User: The target is a plasmid stabilization protein from Hymenobacteraceae.

Target sequence: MAKKRIVWTKEARLDFKATLQFYNERDESSDYSRKLANEIFQIIEKLQDNFFLGRQTSDADIRVLVKGTFSIFYEIKEEEILILVIWDTRRNPDELKKYLT

Starting minibinder: MLNLYDFYLELLESDEEDPVFDDLLEVVQTLLRMQDGAGDFDEEDLQEIIEAVVEVAKELYEKSKTNPKMKEYLINFVVNASEVIANKKKKLAQ

This is the structural model for those sequences.
Amino acid sequence: MAKKRIVWTKEARLDFKATLQFYNERDESSDYSRKLANEIFQIIEKLQDNFFLGRQTSDADIRVLVKGTFSIFYEIKEEEILILVIWDTRRNPDELKKYLT
Amino acid sequence: MLNLYDFYLELLESDEEDPVFDDLLEVVQTLLRMQDGAGDFDEEDLQEIIEAVVEVAKELYEKSKTNPKMKEYLINFVVNASEVIANKKKKLAQ
């Protein structure tokens, strides 16, 4: 089966950067945020071969994969896996409302 | 000039809509994994990464002729990618 390309929405990129920088500021070091980023990269790579790793949401095309304190919302498209948001349980849950309603 | 991780953080906030940007982002993420030992990378994987780096660099170079931000990305990308690749080659030779 052909691999699907991973594409991040701008919202997902900005949320991810904010999360990484939160830990950089907390620790005054990038050690933890780099480890976290690499864990996220590895699990997203697995989506290219196993699109259905995450649980289905109320939207048939949107799935969520939980890793630690993070929920990765993604959409399976014809040639892409679109990373919609990477939500950190420590952060504002308001962004999740659009995926739950 | 930024190191690879700080370059990645800058890319995350970019406003670039050009499709080459998604490819750039993906290759930088792979380079970060390889640099930090997050995954198994053999010589075949390294060759594929080298080819991906060359392809993205060519596209950034062409776009840089009319987009100064792409020139900034190209410089940071090539310098960091070359270092990560060189270090990985040393490790595989051991």
């Amino acid at each position: 089966m052909a691999k699907k390309r991973i594409v991040w929405t701008k919202e997902a990129r900005l949320d991810f950067k904010a999360t990484l920088q939160f830990y950089n500021e907390r620790d005054e070091s990038s050690d933890y945020s780099r480890k976290l980023a690499n864990e996220i990269f590895q699990i997203i790579e697995k989506l290219q071969d196993n699109f259905f790793l995450g649980r289905q949401t109320s939207d048939a095309d949107i799935r969520v994969l939980v890793k630690g304190t993070f929920s990765i919302f993604y959409e399976i498209k014809e040639e892409e896996i679109l990373i919609l948001v990477i939500w950190d349980t420590r952060r504002n849950p308001d962004e999740l409302k659009k995926y739950l309603t | 000039m930024l190191n690879l991780y700080d370059f990645y953080l800058e890319l995350l906030e970019s406003d670039e809509e050009d499709p080459v940007f998604d490819d750039l982002l993906e290759v930088v993420q792979t380079l970060l994994r390889m640099q930090d030992g997050a995954g198994d990378f053999d010589e075949e994987d390294l060759q594929e990464i080298i080819e991906a780096v060359v392809e993205v660099a060519k596209e950034l170079y062409e776009k840089s002729k009319t987009n100064p931000k792409m020139k900034e990305y190209l410089i940071n990308f090539v310098v960091n990618a070359s270092e990560v690749i060189a270090n990985k080659k040393k490790k595989l030779a051991q």

Advisor: All structures and binding effects discussed here come from computation rather than measurement.

User: True or false: relative to the starting binder, E26N would favor binding.

Advisor: True, as predicted. E26 only grazes target I6 and Q48, whereas N26 hydrogen-bonds to the I6 backbone. A short, neutral amide, able to donate as well as accept hydrogen bonds, probably suits this exposed strand. This design becomes the parent sequence.

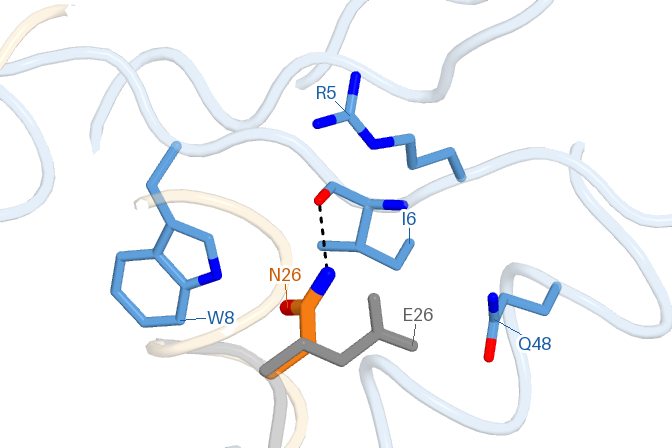
E26N beside target R5, I6, W8 and Q48, with the old side chain gray, the new one orange and target residues blue. Throughout, dashed lines are the polar contacts of just the one model drawn; some don't hold up in repeat predictions, and the text doesn't count them.

User: Judge the L12P+L32Q+A38V variant: does binding drop?

Advisor: Yes, predicted binding drops sharply, and no reliable bound arrangement emerges. In the parent sequence, L12 rests against target R13 and K17, L32 against target F41, and A38 against target N38. Proline may disrupt the first helix and glutamine may weaken a hydrophobic contact, but their effects cannot be separated.

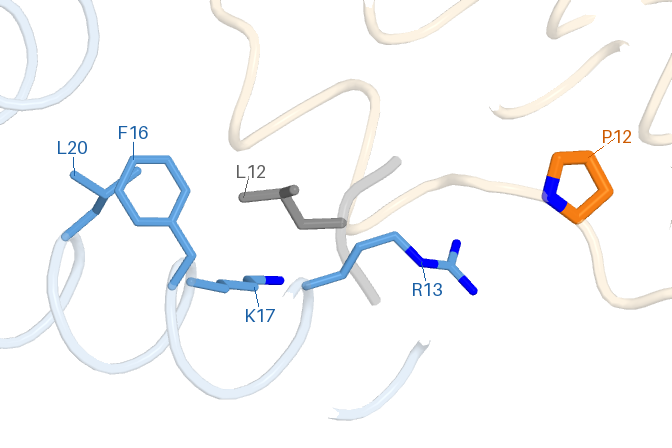
L12P overlaid on the parent's pose, with target R13, F16, K17 and L20.

User: Rate Y5Q as positive, negative, or null for affinity.

Advisor: Negative, the predictions suggest. Y5 lies against target S30, S33 and R34 and hydrogen-bonds to S33. Q5 keeps only the R34 contact, probably because it lacks the ring's breadth and reach.

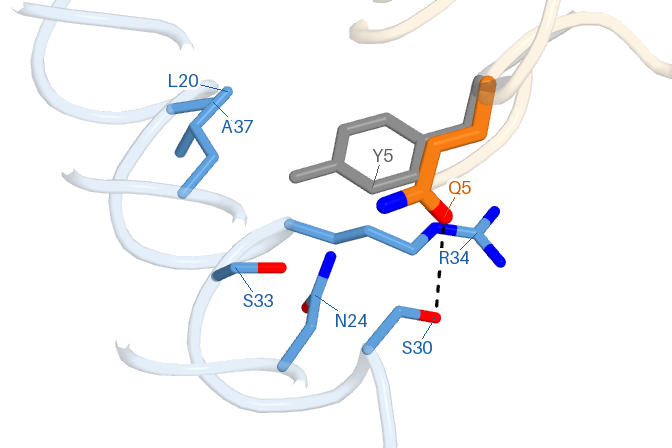
Y5Q near target S30, S33 and R34.

User: How would you describe the impact of Y5W+F21D+D22K on binding?

Advisor: Negative, as modelled. W5 reaches additional target residues, L20 and A37, but loses the hydrogen bond to S33. D21 gives up the ring's contact with target R13, and K22 trades a salt bridge with target R5 for one with E80. The gains apparently fail to cover the losses.

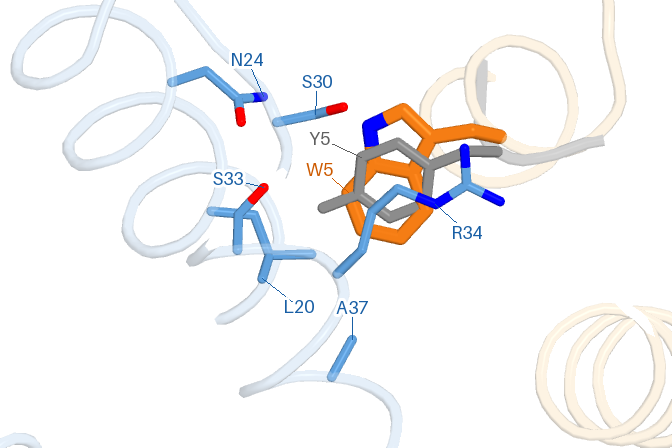
Y5W among target L20, S30, S33, R34 and A37.

User: True or false: relative to the parent sequence, S14I+R33N+Q35Y would favor binding.

Advisor: False; it is predicted to disfavor binding. I14 keeps its backbone hydrogen bond to target R13. N33 gains hydrogen bonding with target N38 but forfeits the salt bridge to E45, while Y35 loses the hydrogen bond to target R34. These polar losses may explain the decline.

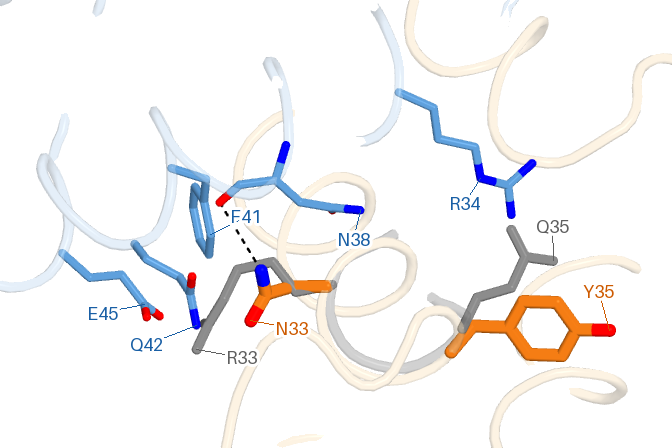
R33N+Q35Y with target R34, N38, F41, Q42 and E45.

User: Judge D22E+Q29A+D36S: does binding drop?

Advisor: Yes, computed binding drops steeply. E22 keeps its charge but loses the salt bridge to target R5, and A29 no longer reaches target W8. S36 loses both the salt bridge to target R34 and the hydrogen bond to N38. The binder's second helix seems to loosen along its length.

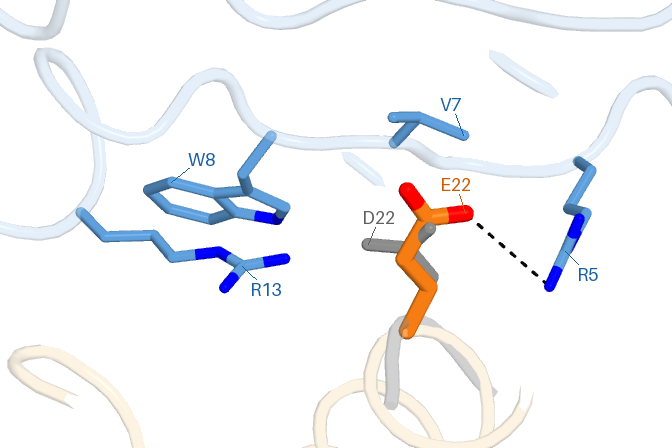
D22E beside target R5, V7, W8 and R13.

User: Rate Y5N as positive, negative, or null for affinity.

Advisor: Strongly negative, by prediction. N5 merely brushes target R34, losing tyrosine's packing and its hydrogen bond to target S33. Asparagine is shorter than glutamine and fares worse, which suggests that reach matters here.

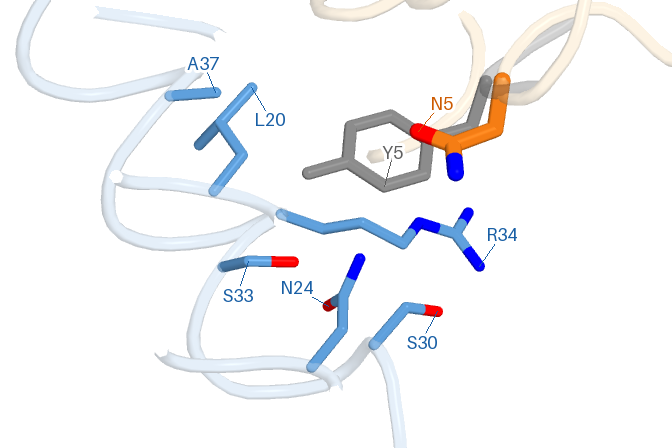
Y5N near target S30, S33 and R34.

User: How would you describe the impact of L12Y+Q29Y?

Advisor: Very negative in the predictions, which yield no dependable complex. In the parent sequence, L12 fits against target R13 and K17, and Q29 against target W8 and F41. Bulky rings may crowd either site.

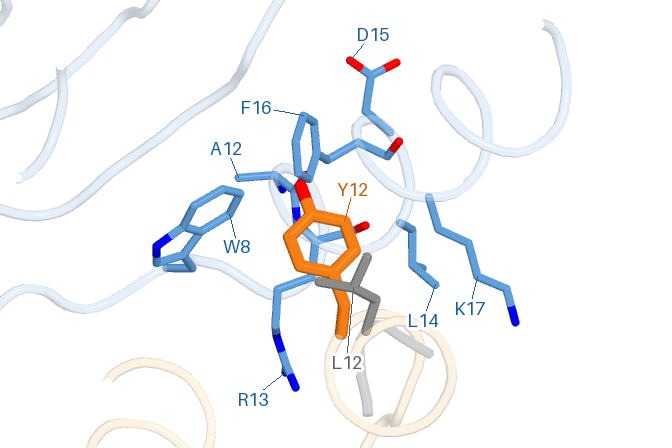
L12Y overlaid on the parent's pose, near target W8, R13, F16 and K17.

User: True or false: L12M+P19D+D22A would favor binding over the parent sequence.

Advisor: False; weaker binding is expected. M12 adds contact with target W8 and F16, and D19 gains a salt bridge to target R5. However, A22 loses its own bridge to R5 and its packing against target V7, while binder Y8 and Q29 slip off target F16 and W8, respectively. New contacts can come at the expense of existing ones.

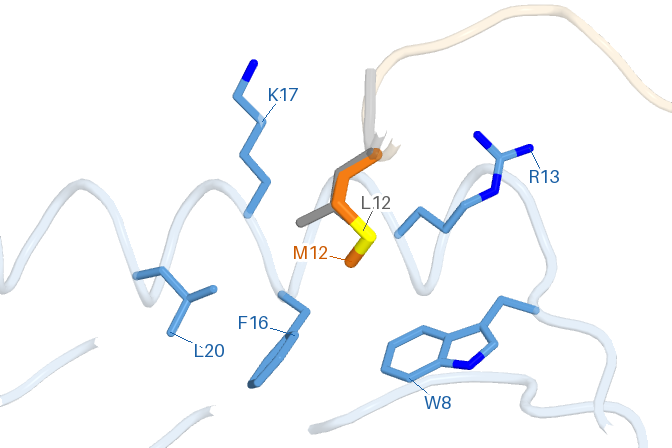
L12M among target W8, R13, F16, K17 and L20.

User: Judge E13D+D15E: does binding drop?

Advisor: No, predicted binding holds about steady. Binder D13 preserves the salt bridge to target K17, while E15 loses the one to target K10, suggesting that this loop contact matters little. The parent sequence stays unchanged.

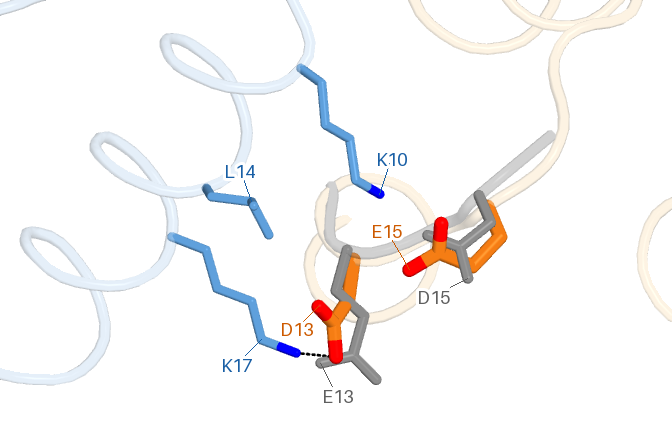
E13D+D15E with target K10, L14 and K17.

User: Rate L9A+F21L as positive, negative, or null for affinity.

Advisor: Strongly negative, as computed, with no trustworthy placement of the binder. In the parent sequence, L9 covers target K17 and L20, and F21 leans on target R13. Both substitutions shrink hydrophobic side chains, which plausibly leaves too little buried surface.

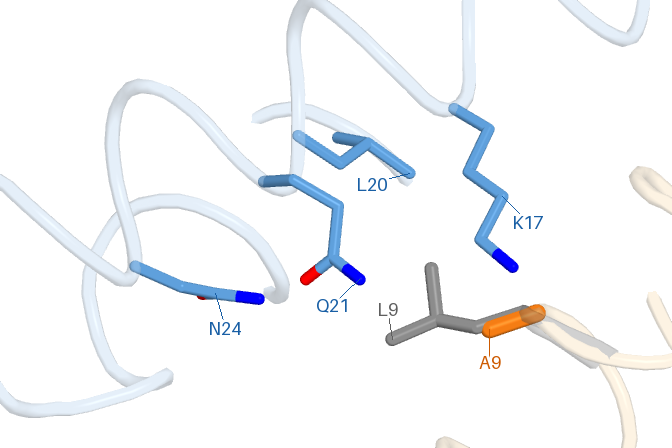
L9A overlaid on the parent's pose, with target K17, L20, Q21 and N24.

User: How would you describe the impact of A38I?

Advisor: Negative, according to the predictions. Binder A38 sits in a loop against target N38, and I38 keeps that contact while also reaching target Q42. The contacts do not explain the decline.

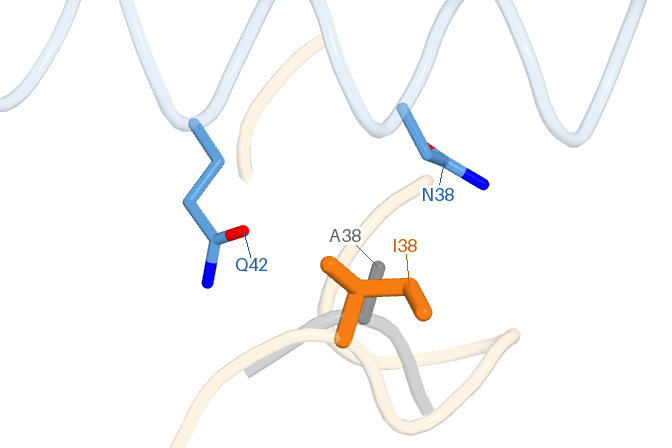
A38I beside target N38 and Q42.

User: True or false: relative to the parent sequence, D22N+R33K would favor binding.

Advisor: True, as modelled. N22 exchanges a salt bridge with target R5 for a hydrogen bond to the target's I6 backbone, echoing binder N26. K33 lets go of target Q42 but retains F41 and the salt bridge to E45. The backbones of binder L11 and L12 also bond to target R13. Neither substitution can take sole credit, and both join E26N in the parent sequence.

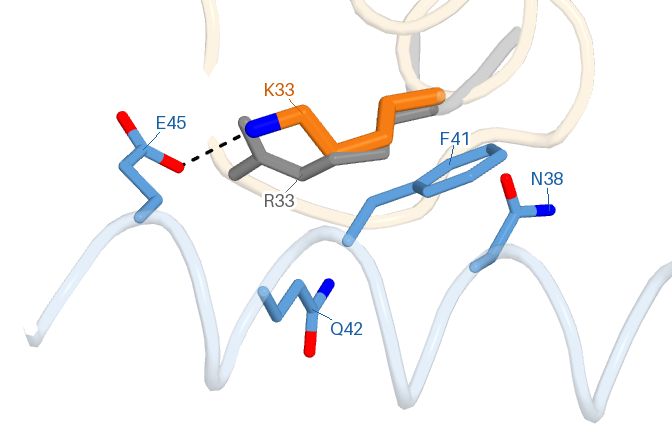
R33K with target N38, F41, Q42 and E45.

User: Judge Y8E+L11G+F21Q: does binding drop?

Advisor: Yes, predicted binding falls heavily, leaving no convincing complex. In the parent sequence, Y8 meets target F16 and F41, while F21 and the L11 backbone engage target R13. Glutamate probably suits that aromatic patch poorly, glycine may loosen the helix, and glutamine removes a ring.

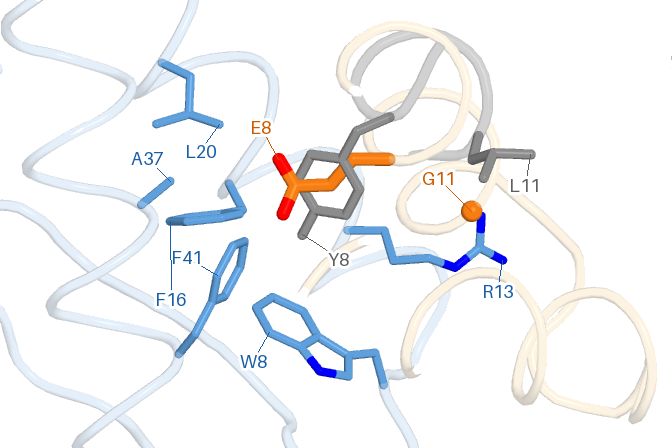
Y8E+L11G overlaid on the parent's pose, near target R13, F16 and F41.

User: Rate Y5D+N22V+K33I as positive, negative, or null for affinity.

Advisor: Strongly negative by prediction, and the bound arrangement is uncertain. D5 lacks the ring that lies along target S30, S33 and R34. The V22 side chain cannot hydrogen-bond to target I6, and I33 cannot form a salt bridge with target E45. Any of these could contribute.

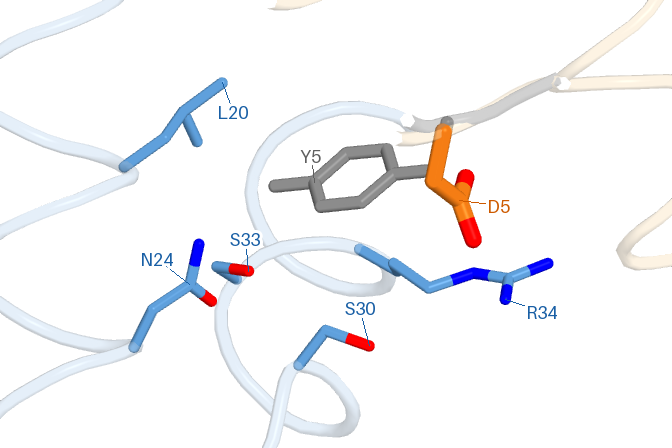
Y5D overlaid on the parent's pose, near target S30, S33 and R34.

User: How would you describe the impact of Y5V+L11Y+L12V?

Advisor: Very negative, as computed, with no settled position for the binder. The parent sequence has Y5 hydrogen-bonded to target S33, the L11 backbone bonded to target R13, and L12 against target R13, F16 and K17. Valine's short reach and lower helix propensity may hurt, while the role of Y11 is unclear.

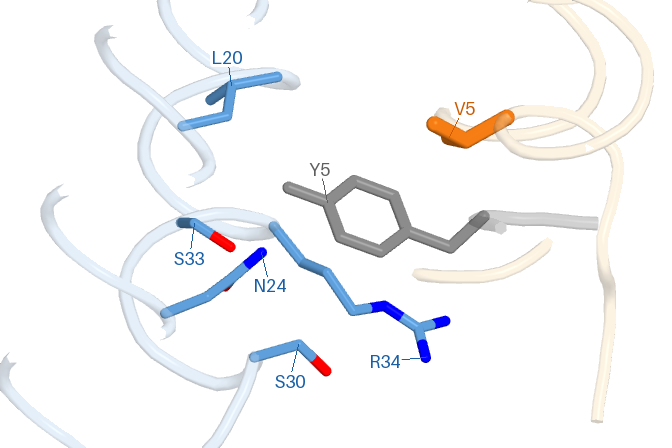
Y5V overlaid on the parent's pose, near target S30, S33 and R34.

User: True or false: L24A would favor binding over the parent sequence.

Advisor: False; it is expected to disfavor binding. Neither side chain at this second-helix position holds a contact with the target, and binder Q29 even regains target W8. The contacts offer no explanation, though leucine may support the binder's own fold.

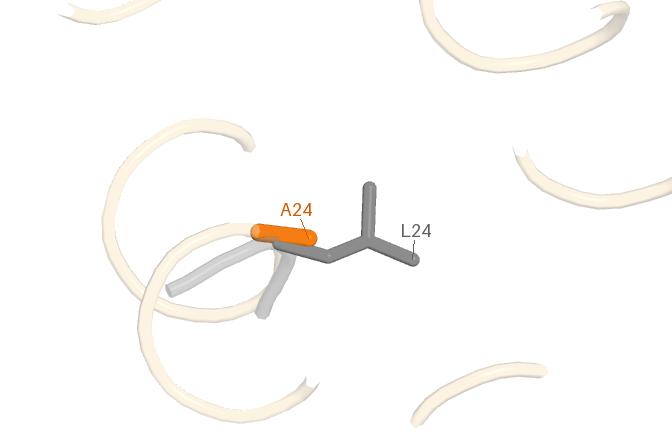
L24A, with no target residue close enough to draw.

User: Judge K33R+K88L: does binding drop?

Advisor: Yes, modelled binding drops greatly. R33 keeps target F41 and E45 and recovers Q42, but nearby binder Q35 loses its hydrogen bond to target R34, and binder D36 and A38 lose contacts with target N38. Position 88, in the binder's fourth helix, has no lasting target contact either way. Arginine may shift its neighbors, or K88L may act through the fold.

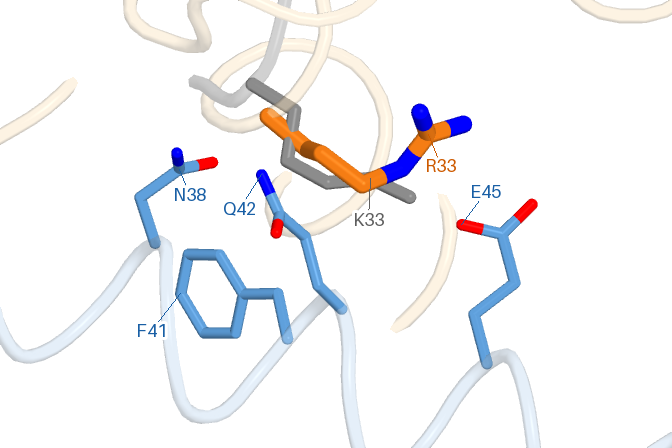
K33R with target N38, F41, Q42 and E45.

User: Rate E43D+E51K+K71A as positive, negative, or null for affinity.

Advisor: Positive, the predictions suggest. These positions, in the binder's third and fourth helices, make no persistent target contact before or after, and binder L12 loses its backbone hydrogen bond to target R13. The contacts do not account for the gain, which might reflect charge distribution or folding. All three substitutions enter the parent sequence.

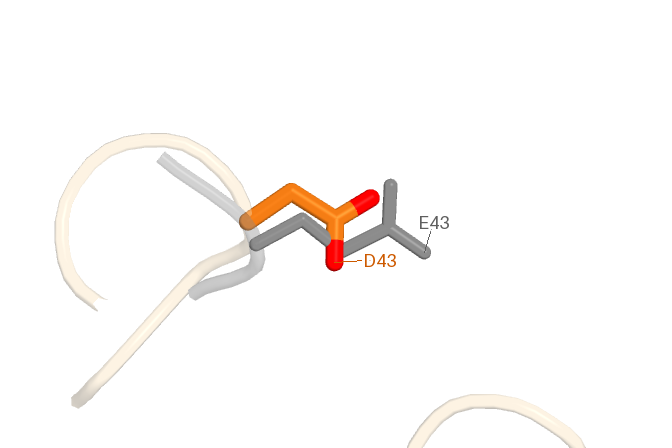
E43D, with no target residue close enough to draw.

User: Which design is best overall?

Advisor: The one carrying D22N+E26N+R33K+E43D+E51K+K71A. It is predicted to bind far better than the starting binder, and its interface is modelled with confidence.

Final sequence: MLNLYDFYLELLESDEEDPVFNDLLNVVQTLLKMQDGAGDFDDEDLQEIIKAVVEVAKELYEKSKTNPKMAEYLINFVVNASEVIANKKKKLAQ

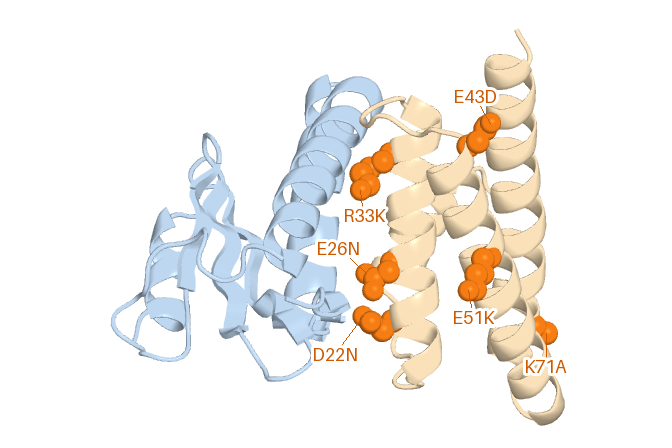
The final complex, with the target pale blue, the binder pale orange and side chains that differ from the start as orange spheres.

User: What does this target want from a binder?

Advisor: The predictions favor two helices that combine hydrophobic packing with well-placed polar groups. On the first, Y5 supplies a ring and a hydrogen bond at target S33, and Y8 covers target F16 and F41. Binder L9 and L12 lie along target R13, F16, K17 and L20, while an acidic residue at binder position 13 pairs with target K17.

On the second helix, the predictions favor neutral amides at 22 and 26 facing the target's I6 backbone, although only the benefit of N26 is isolated. Binder F21, L25, Q29 and L32 cover the surface formed by target W8, R13 and F41. Binder K33 offers a positive charge to target E45, and binder Q35 and D36 hydrogen-bond to target R34 and N38, respectively.

The predictions disfavor smaller polar replacements for binder Y5, isoleucine at 38, and alanine at 24, even though that position lies outside the interface. With less certainty, since the substitutions come in groups, they also argue against proline, valine or tyrosine at 12, a negative charge at 8, and trimming L9 or F21.